# Substitutions in a minibinder against a Fictibacillus flagellar protein

The target is a flagellar protein from Fictibacillus.

Target sequence: MASAQMIPMLKKLLYVHKELNHLASEKTEILKKGDVAALDALFEKENEHVKTLRALEEERNQISTLTMSELIEQAAPAEIQQLQDLQEQLKKEYLFLKQQNQLNQQLLHQSLQFVNMSMNMLIPEPEKLTYSSSKANGYAGNSFTLFDSKA

Starting binder sequence: GLTIEEIKELIKLADKFETSLKLMSEAEEDSSDMIGPPPLDVEPLMKEVLEQKDILKKALKEAEENQ

The predicted pose of the binder on its target:
């Protein structure tokens, strides 16, 4: 039955989502610290799991196009509890990922504003030089020191 | 003003922002019917990142031509 074939797939999806959530939380801390070098190692791990996720979703669609609720409705009695448990866990992981990604997008937007500020330094502004020195202490706020570290 | 190397580093940083947004979108793109509301749309921020990359690349080309 499609439900019996789907259970191993859903367990793999759950595992990959837990790994992506771990990386999303790590990304949040990296972005808060402005530790740009740590992003490359994180991206490598994240890309590996995203590729695995895409392959699993493709395999899932080859098994069935039913929703989780529809799959549960058609499942054999022996499988219903396990499918419901997987549904609950997957729902929690999806919601967590969306929340972390939303936060990480906000942090990326703040970091992009510092790129904009760095481009303003292409135009000489003596008052901004004094202002920029004050902002060098804004480490927790954004990535200004990230740009200065490479000069 | 920014040096050529500083402009290159800003382009690398913008590349990392683009990569992060793409990976976030791909991770959520295949999240079918498990939850209610759709994921946050990354396209507005992606557009901003790509616009900044374009500006930086033009600045780099100009700086290299003036060497």
């Amino acid at each position: 039955m499609a439900s019996a074939q789907m259970i191993p797939m859903l367990k793999k999806l759950l595992y990959v989502h837990k790994e992506l959530n771990h990386l999303a939380s790590e990304k949040t801390e990296i972005l808060k610290k402005g530790d740009v070098a740590a992003l490359d190692a994180l991206f490598e791990k994240e890309n590996e799991h995203v590729k695995t996720l895409r392959a699993l979703e493709e395999e899932r669609n080859q098994i069935s196009t039913l929703t989780m609720s529809e799959l549960i409705e058609q499942a054999a009695p022996a499988e219903i509890q396990q499918l419901q448990d997987l549904q609950e866990q997957l729902k929690k992981e999806y919601l967590f990922l969306k929340q972390q990604n939303q936060l990480n997008q906000q942090l990326l937007h703040q970091s992009l504003q510092f790129v904009n500020m760095s481009m303003n330094m292409l135009i000489p502004e003596p008052e901004k030089l004094t202002y920029s020195s004050s902002k060098a202490n804004g480490y927790a706020g954004n990535s200004f020191t990230l740009f200065d570290s490479k000069a | 003003g920014l040096t050529i190397e500083e402009i290159k580093e800003l382009i690398k940083l913008a590349d990392k922002f683009e990569t992060s947004l793409k990976l976030m979108s791909e991770a959520e793109e295949d999240s079918s019917d498990m939850i209610g509301p759709p994921p946050l749309d990354v396209e507005p921020l992606m557009k901003e990142v790509l616009e900044q990359k374009d500006i930086l690349k033009k600045a780099l080309k100009e700086a290299e031509e003036n060497q």

All structures and outcomes below are computed predictions, not experimental measurements.

## 1. S31L

S31L is predicted to render the binder neither more nor less potent at binding the target than its parent, the starting design. Ser31, in the binder's first helix, lies against target Tyr94. Leucine keeps that contact and also reaches target His17, but nearby salt bridges rearrange and a backbone hydrogen bond is lost, possibly offsetting the added packing.

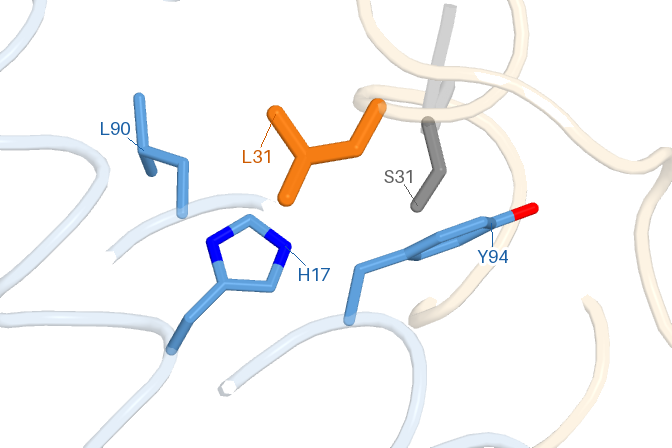
S31L beside target His17, Leu90 and Tyr94, with the old side chain gray, the new one orange and target residues blue. The close-ups each come from a single predicted structure, whose polar contacts are dashed; the text follows the consensus of the predictions, so the two can differ.

## 2. L23E

Given L23E, the variant is expected to fall far short of the parent in binding the target. Leu23, in the binder's first helix, nestles among target Phe43, Glu46, Asn47 and Val50. The variant cannot be reliably placed on the target. Glutamate probably sacrifices nonpolar packing while bringing a like charge close to target Glu46.

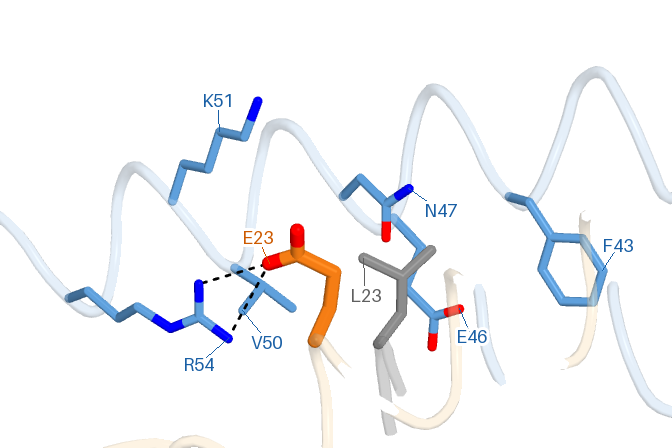
L23E with target Phe43, Glu46, Asn47 and Val50.

## 3. E48D

The E48D variant is compared with the parent, and its predicted binding is judged equivalent. Glu48, in the binder's second helix, hydrogen-bonds to target His109. The shorter aspartate gives up this bond and only grazes target Leu112, which suggests that the bond contributes little.

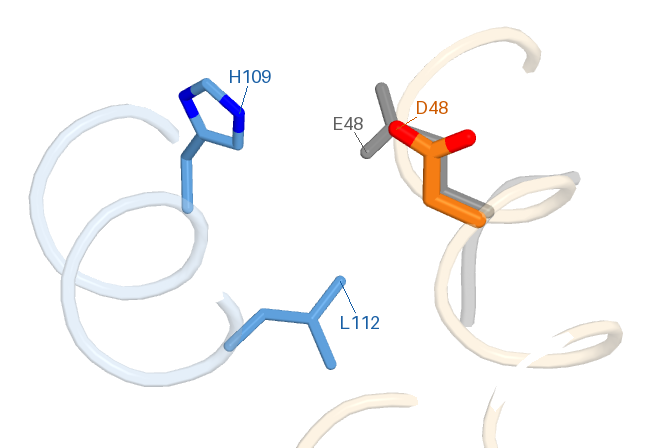
E48D with target His109 and Leu112.

## 4. L56D

L56D is predicted to make the design a much looser binder than the parent. Leu56, in the binder's second helix, rests against target Met119, as does the aspartate that replaces it. Proximity is apparently not enough: a carboxylate is costly to strip of water, and methionine offers it no compensating charge.

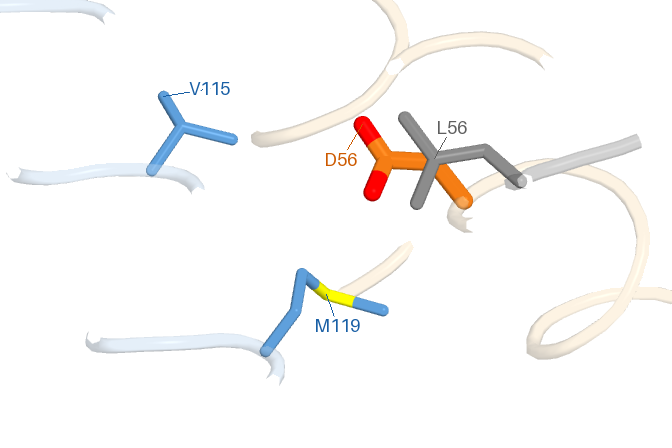
L56D with target Val115 and Met119.

## 5. F17N

With F17N, the modelled hold of the binder on the target loosens. Phe17, in the binder's first helix, covers target Leu108, Ser111 and Leu112. Asparagine still meets both leucines and hydrogen-bonds to the serine, but the binder shifts, and its Lys16 leaves target Leu39 and Phe43. The new bond seems a poor exchange for nonpolar surface.

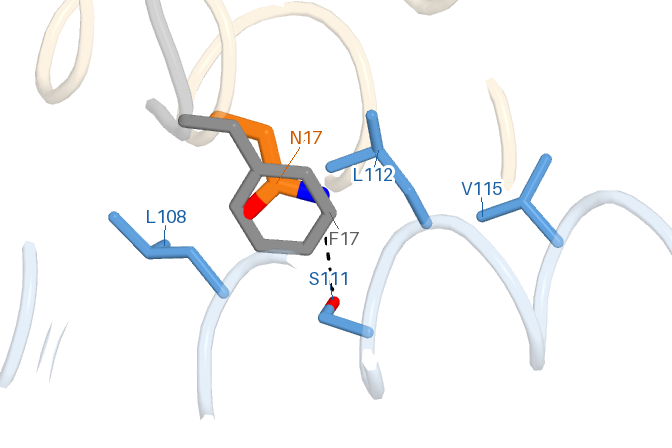
F17N with target Leu108, Ser111 and Leu112.

## 6. L23E, M24Y, S31T and M34A

The variant carrying L23E, M24Y, S31T and M34A loses much of its predicted affinity. In the parent, these first-helix positions touch target residues including Phe43, Asn101, Tyr94 and Met68, respectively. No dependable arrangement of the new complex emerges. L23E is very damaging alone and could account for the loss, so the other substitutions cannot be judged.

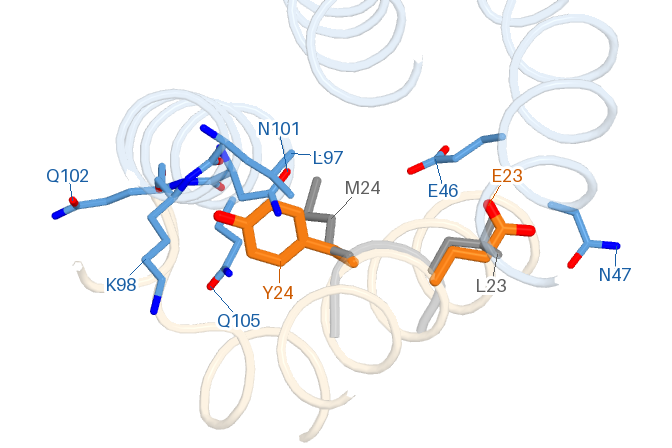
M24Y and L23E laid onto the parent's pose, near target Glu46, Asn47, Asn101 and Gln105.

## 7. E6D, S20N, E28I and L40I

Together, E6D, S20N, E28I and L40I are predicted to render the binder far less potent at binding the target. Binder Asp6 gains a salt bridge to target Lys150, and loop residue Ile40 stays beside target Gln105. However, binder position 20 trades its hydrogen bond to target Lys27 for one to Glu46, and position 28 loses its bond to target Asn101. The binder also shifts, and no single substitution can be blamed.

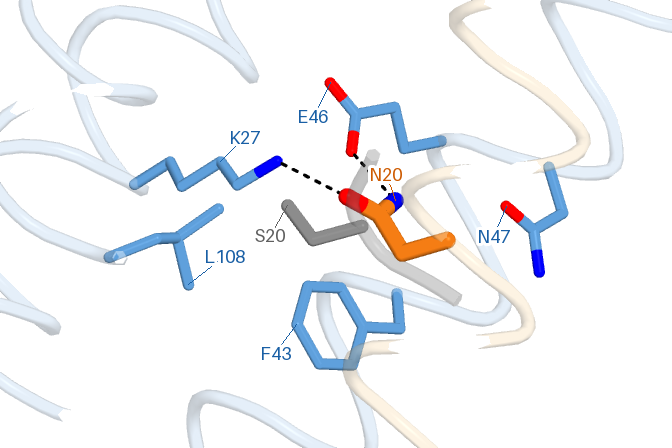
S20N with target Lys27, Phe43 and Glu46.

## 8. M24S

Given M24S, the variant is expected to roughly equal the parent in binding the target. Met24, in the binder's first helix, touches target Lys27, Asn101 and Asn104, whereas serine reaches only Asn101. A long nonpolar side chain thus appears dispensable among these polar neighbours.

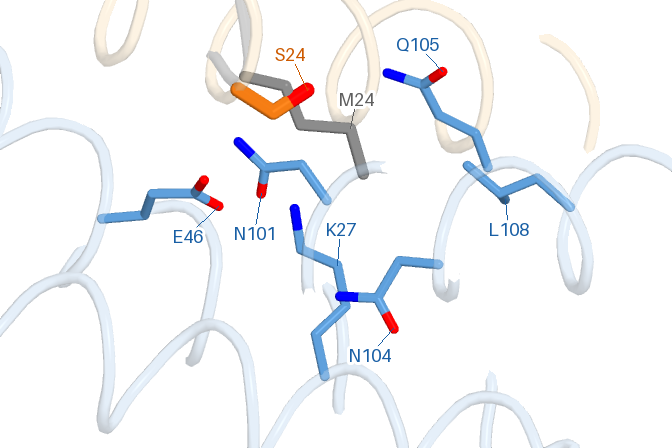
M24S with target Lys27, Asn101 and Asn104.

## 9. L13H, F17Y, P38L and E48Q

Set against the parent, the variant with L13H, F17Y, P38L and E48Q is judged far worse in predicted binding. In the parent, binder Leu13 contacts target Val36, Val115 and Phe147, Phe17 covers target Leu108 and Leu112, Pro38 skims target Lys98, and Glu48 bonds to target His109. The variant's placement is uncertain. Polar groups at binder positions 13 and 17 may suit their nonpolar surroundings poorly, although neither change is isolated.

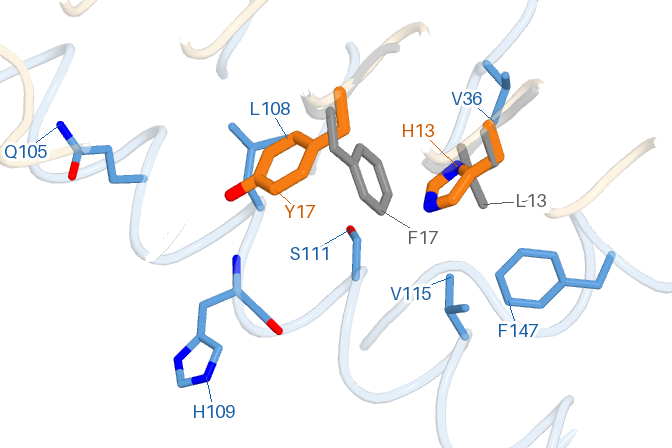
F17Y and L13H laid onto the parent's pose, near target Val36, Leu108, Ser111 and Val115.

## 10. M24N

M24N is expected to make the design a far looser binder than the parent. The variant has no trustworthy modelled position, so what replaces the methionine's contacts with target Lys27, Asn101 and Asn104 is unknown. Because serine is tolerated here, neither polarity nor the loss of methionine is a sufficient reason, and the contacts leave the result unexplained.

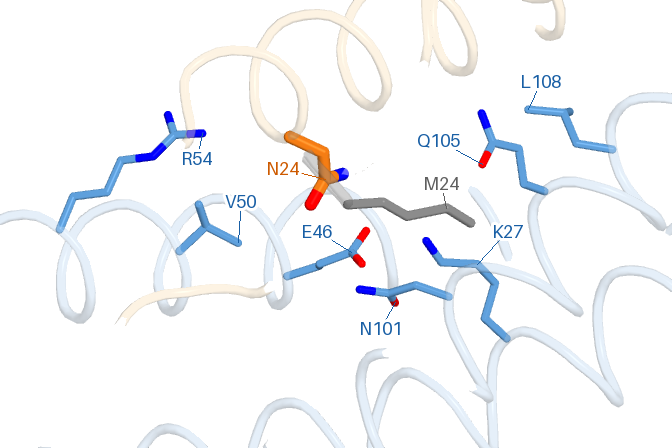
M24N with target Lys27, Asn101, Gln105 and Leu108.

## 11. K16S, E26Q, L40Y and Q52R

With K16S, E26Q, L40Y and Q52R, the binder's computed hold on the target loosens greatly. Binder Lys16 lays its hydrocarbon stem along target Val36, Leu39 and Phe43 and forms a salt bridge with Asp40; serine offers only a hydrogen bond to Asp40. Binder position 26 leaves target Val50, while Tyr40 and Arg52 retain some of their predecessors' contacts. Losing the lysine is a plausible cause, but it is not tested alone.

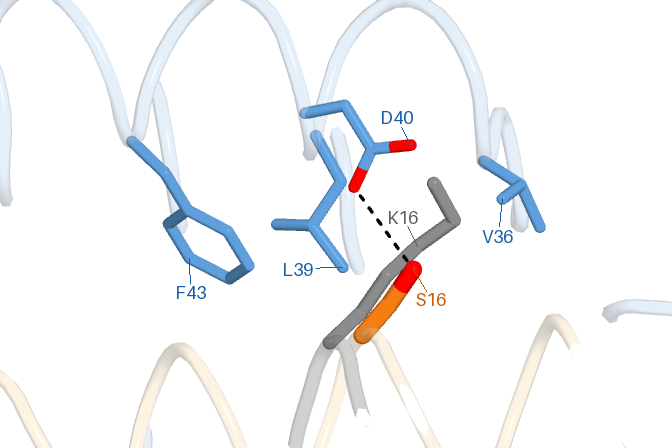
K16S with target Val36, Leu39, Asp40 and Phe43.

## 12. D30A

The D30A variant of the binder gains predicted affinity. Asp30, in the binder's first helix, forms a salt bridge with target Arg54, whereas alanine sits against target Leu53. Binder Glu28 and Pro37 also settle onto target Tyr94, and binder Met34 onto target Leu10. This packing, perhaps with relief of repulsion from nearby target Glu57, appears to outweigh the lost polar contacts. The variant replaces the starting design as the parent.

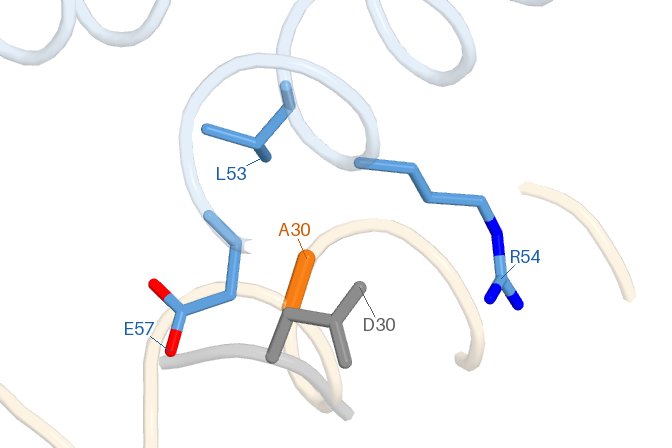
D30A with target Leu53, Arg54 and Glu57.

## 13. F17I

F17I is predicted to render the binder more potent at binding the target. Isoleucine touches the same target residues as phenylalanine: Leu108, Ser111 and Leu112. Nearby, binder Leu10 now reaches target Phe114 and Val115, and binder Ser20 reaches target Leu108. A smaller side chain that, unlike asparagine, stays nonpolar may let the helices fit more closely. This variant, which retains D30A, becomes the parent.

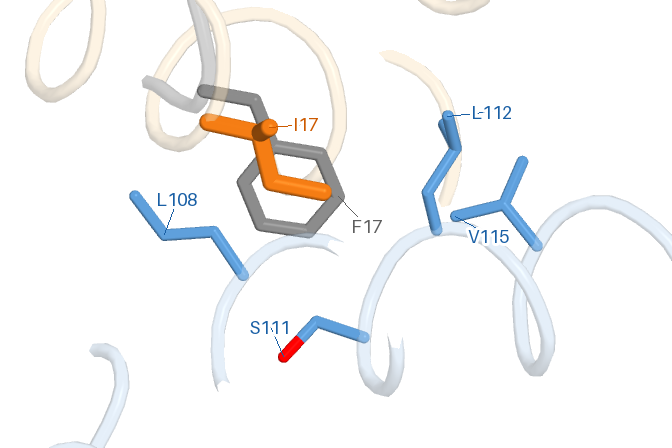
F17I with target Leu108, Ser111, Leu112 and Val115.

## 14. T19Y, M24L, S31Y and V42H

Given T19Y, M24L, S31Y and V42H, the variant is expected to fall well short of the parent in binding the target. Binder Tyr19 and His42 add hydrogen bonds to target Asn47 and Gln105, respectively, and Tyr31 extends to target Glu93 and Leu97. Binder Leu24, however, lacks the contacts that methionine makes in this parent with target Gln105 and Leu108, and packing is lost elsewhere. The added bulk may disturb the fit, but the effects cannot be separated.

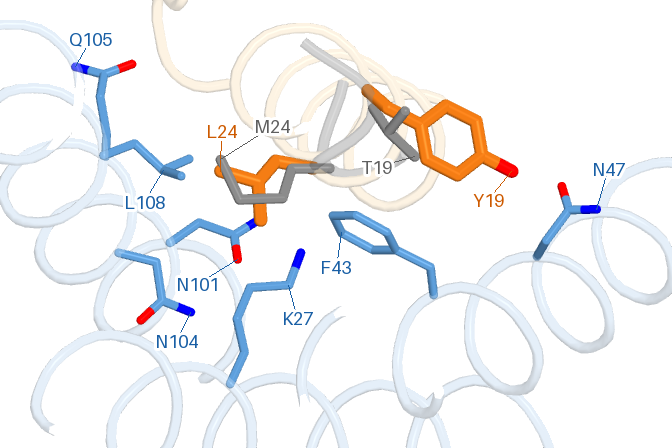
M24L and T19Y with target Lys27, Phe43, Asn47 and Asn101.

## 15. K12N, A30R, L40N and Q52A

The variant with K12N, A30R, L40N and Q52A is compared with the parent, and its predicted binding is judged better. Binder Arg30 keeps the contact with target Leu53 and forms a salt bridge with Glu57, despite the like charge of target Arg54 nearby. In the binder's loop, Asn40 exchanges packing against target Asn101 and Gln105 for hydrogen bonds to the side chain and backbone of target Lys98.

Binder Ala52 retains target Met119 but gives up Leu112 and Asn116, and binder Asn12 merely brushes target Val36. The new polar contacts may help, though no substitution can be credited alone. All four are carried into the new parent.

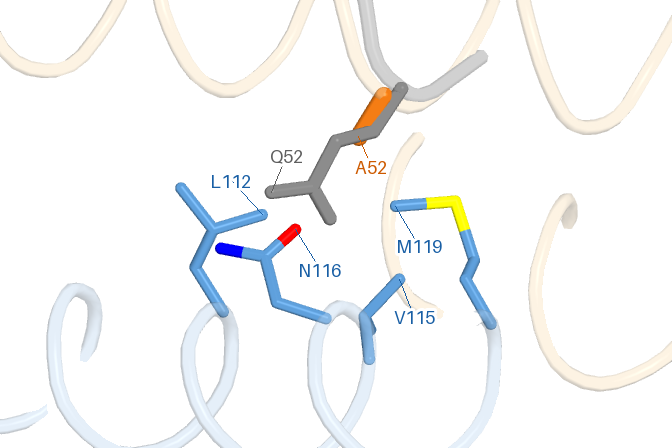
Q52A with target Leu112, Asn116 and Met119.

## 16. A27G, E28R, A52E and N66E

A27G, E28R, A52E and N66E together are predicted to make the design a looser binder than the parent. Binder Glu28 forms a salt bridge with target Lys98 and a hydrogen bond with Asn101, and arginine loses both. Binder Glu52 gains a hydrogen bond to target Asn116, while binder positions 27 and 66 make little or no contact before or after. The charge reversal, or glycine's tendency to destabilize helices, could contribute.

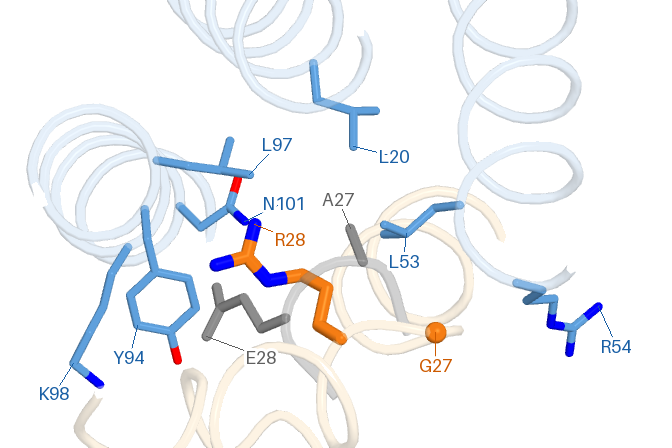
E28R and A27G with target Leu53, Tyr94, Lys98 and Asn101.

## 17. A52V

With A52V, the predicted hold of the binder on the target is essentially unchanged. Valine keeps alanine's contact with target Met119 and adds Leu112, while binder Leu10 loses touch with target Phe114. Either small nonpolar residue seems acceptable at this second-helix position, and the parent is retained.

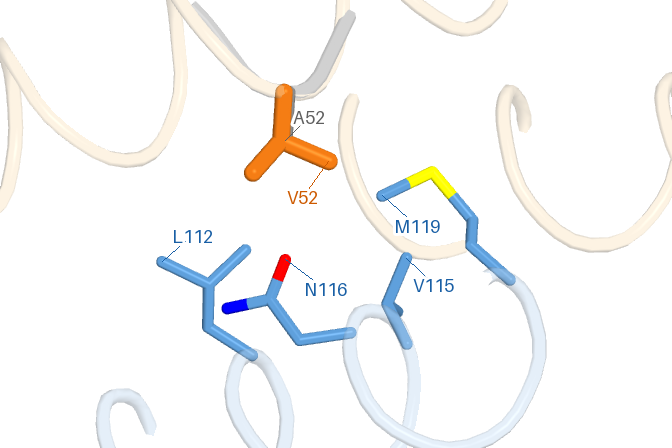
A52V with target Leu112 and Met119.

## Final design and interface preferences

Variant 15 is the best of the series and is predicted to bind far better than the starting design, with a confidently modelled interface. It differs from the start by K12N, F17I, D30R, L40N and Q52A.

Final binder sequence: GLTIEEIKELINLADKIETSLKLMSEAEERSSDMIGPPPNDVEPLMKEVLEAKDILKKALKEAEENQ

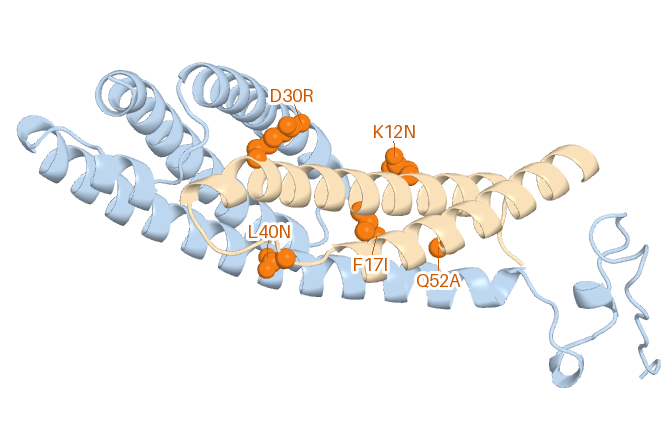
The final complex, with the target pale blue, the binder pale orange and side chains that differ from the start as orange spheres.

The predictions favor a binder that presents nonpolar side chains to the target's helices. Single substitutions support leucine at binder position 23 against target Phe43, leucine at 56 against target Met119, and a nonpolar residue at 17 against target Leu108 and Leu112, where isoleucine surpasses phenylalanine. Binder Leu10, Leu13, Met34, Ile35 and Leu45 extend this surface, although none is tested alone.

At binder position 30, alanine is favored over aspartate, and arginine, which pairs with target Glu57, belongs to the best combination. Grouped substitutions give more tentative support to binder Lys16 beside target Asp40, binder Ser20 beside target Lys27, and binder Glu28 and Asn40 beside target Lys98. Alanine or valine suffices at binder position 52.

The predictions disfavor acidic residues at binder positions 23 and 56 and asparagine at 17 or 24, although serine is tolerated at 24. They also caution against adding hydrogen bonds or bulk at the expense of existing packing.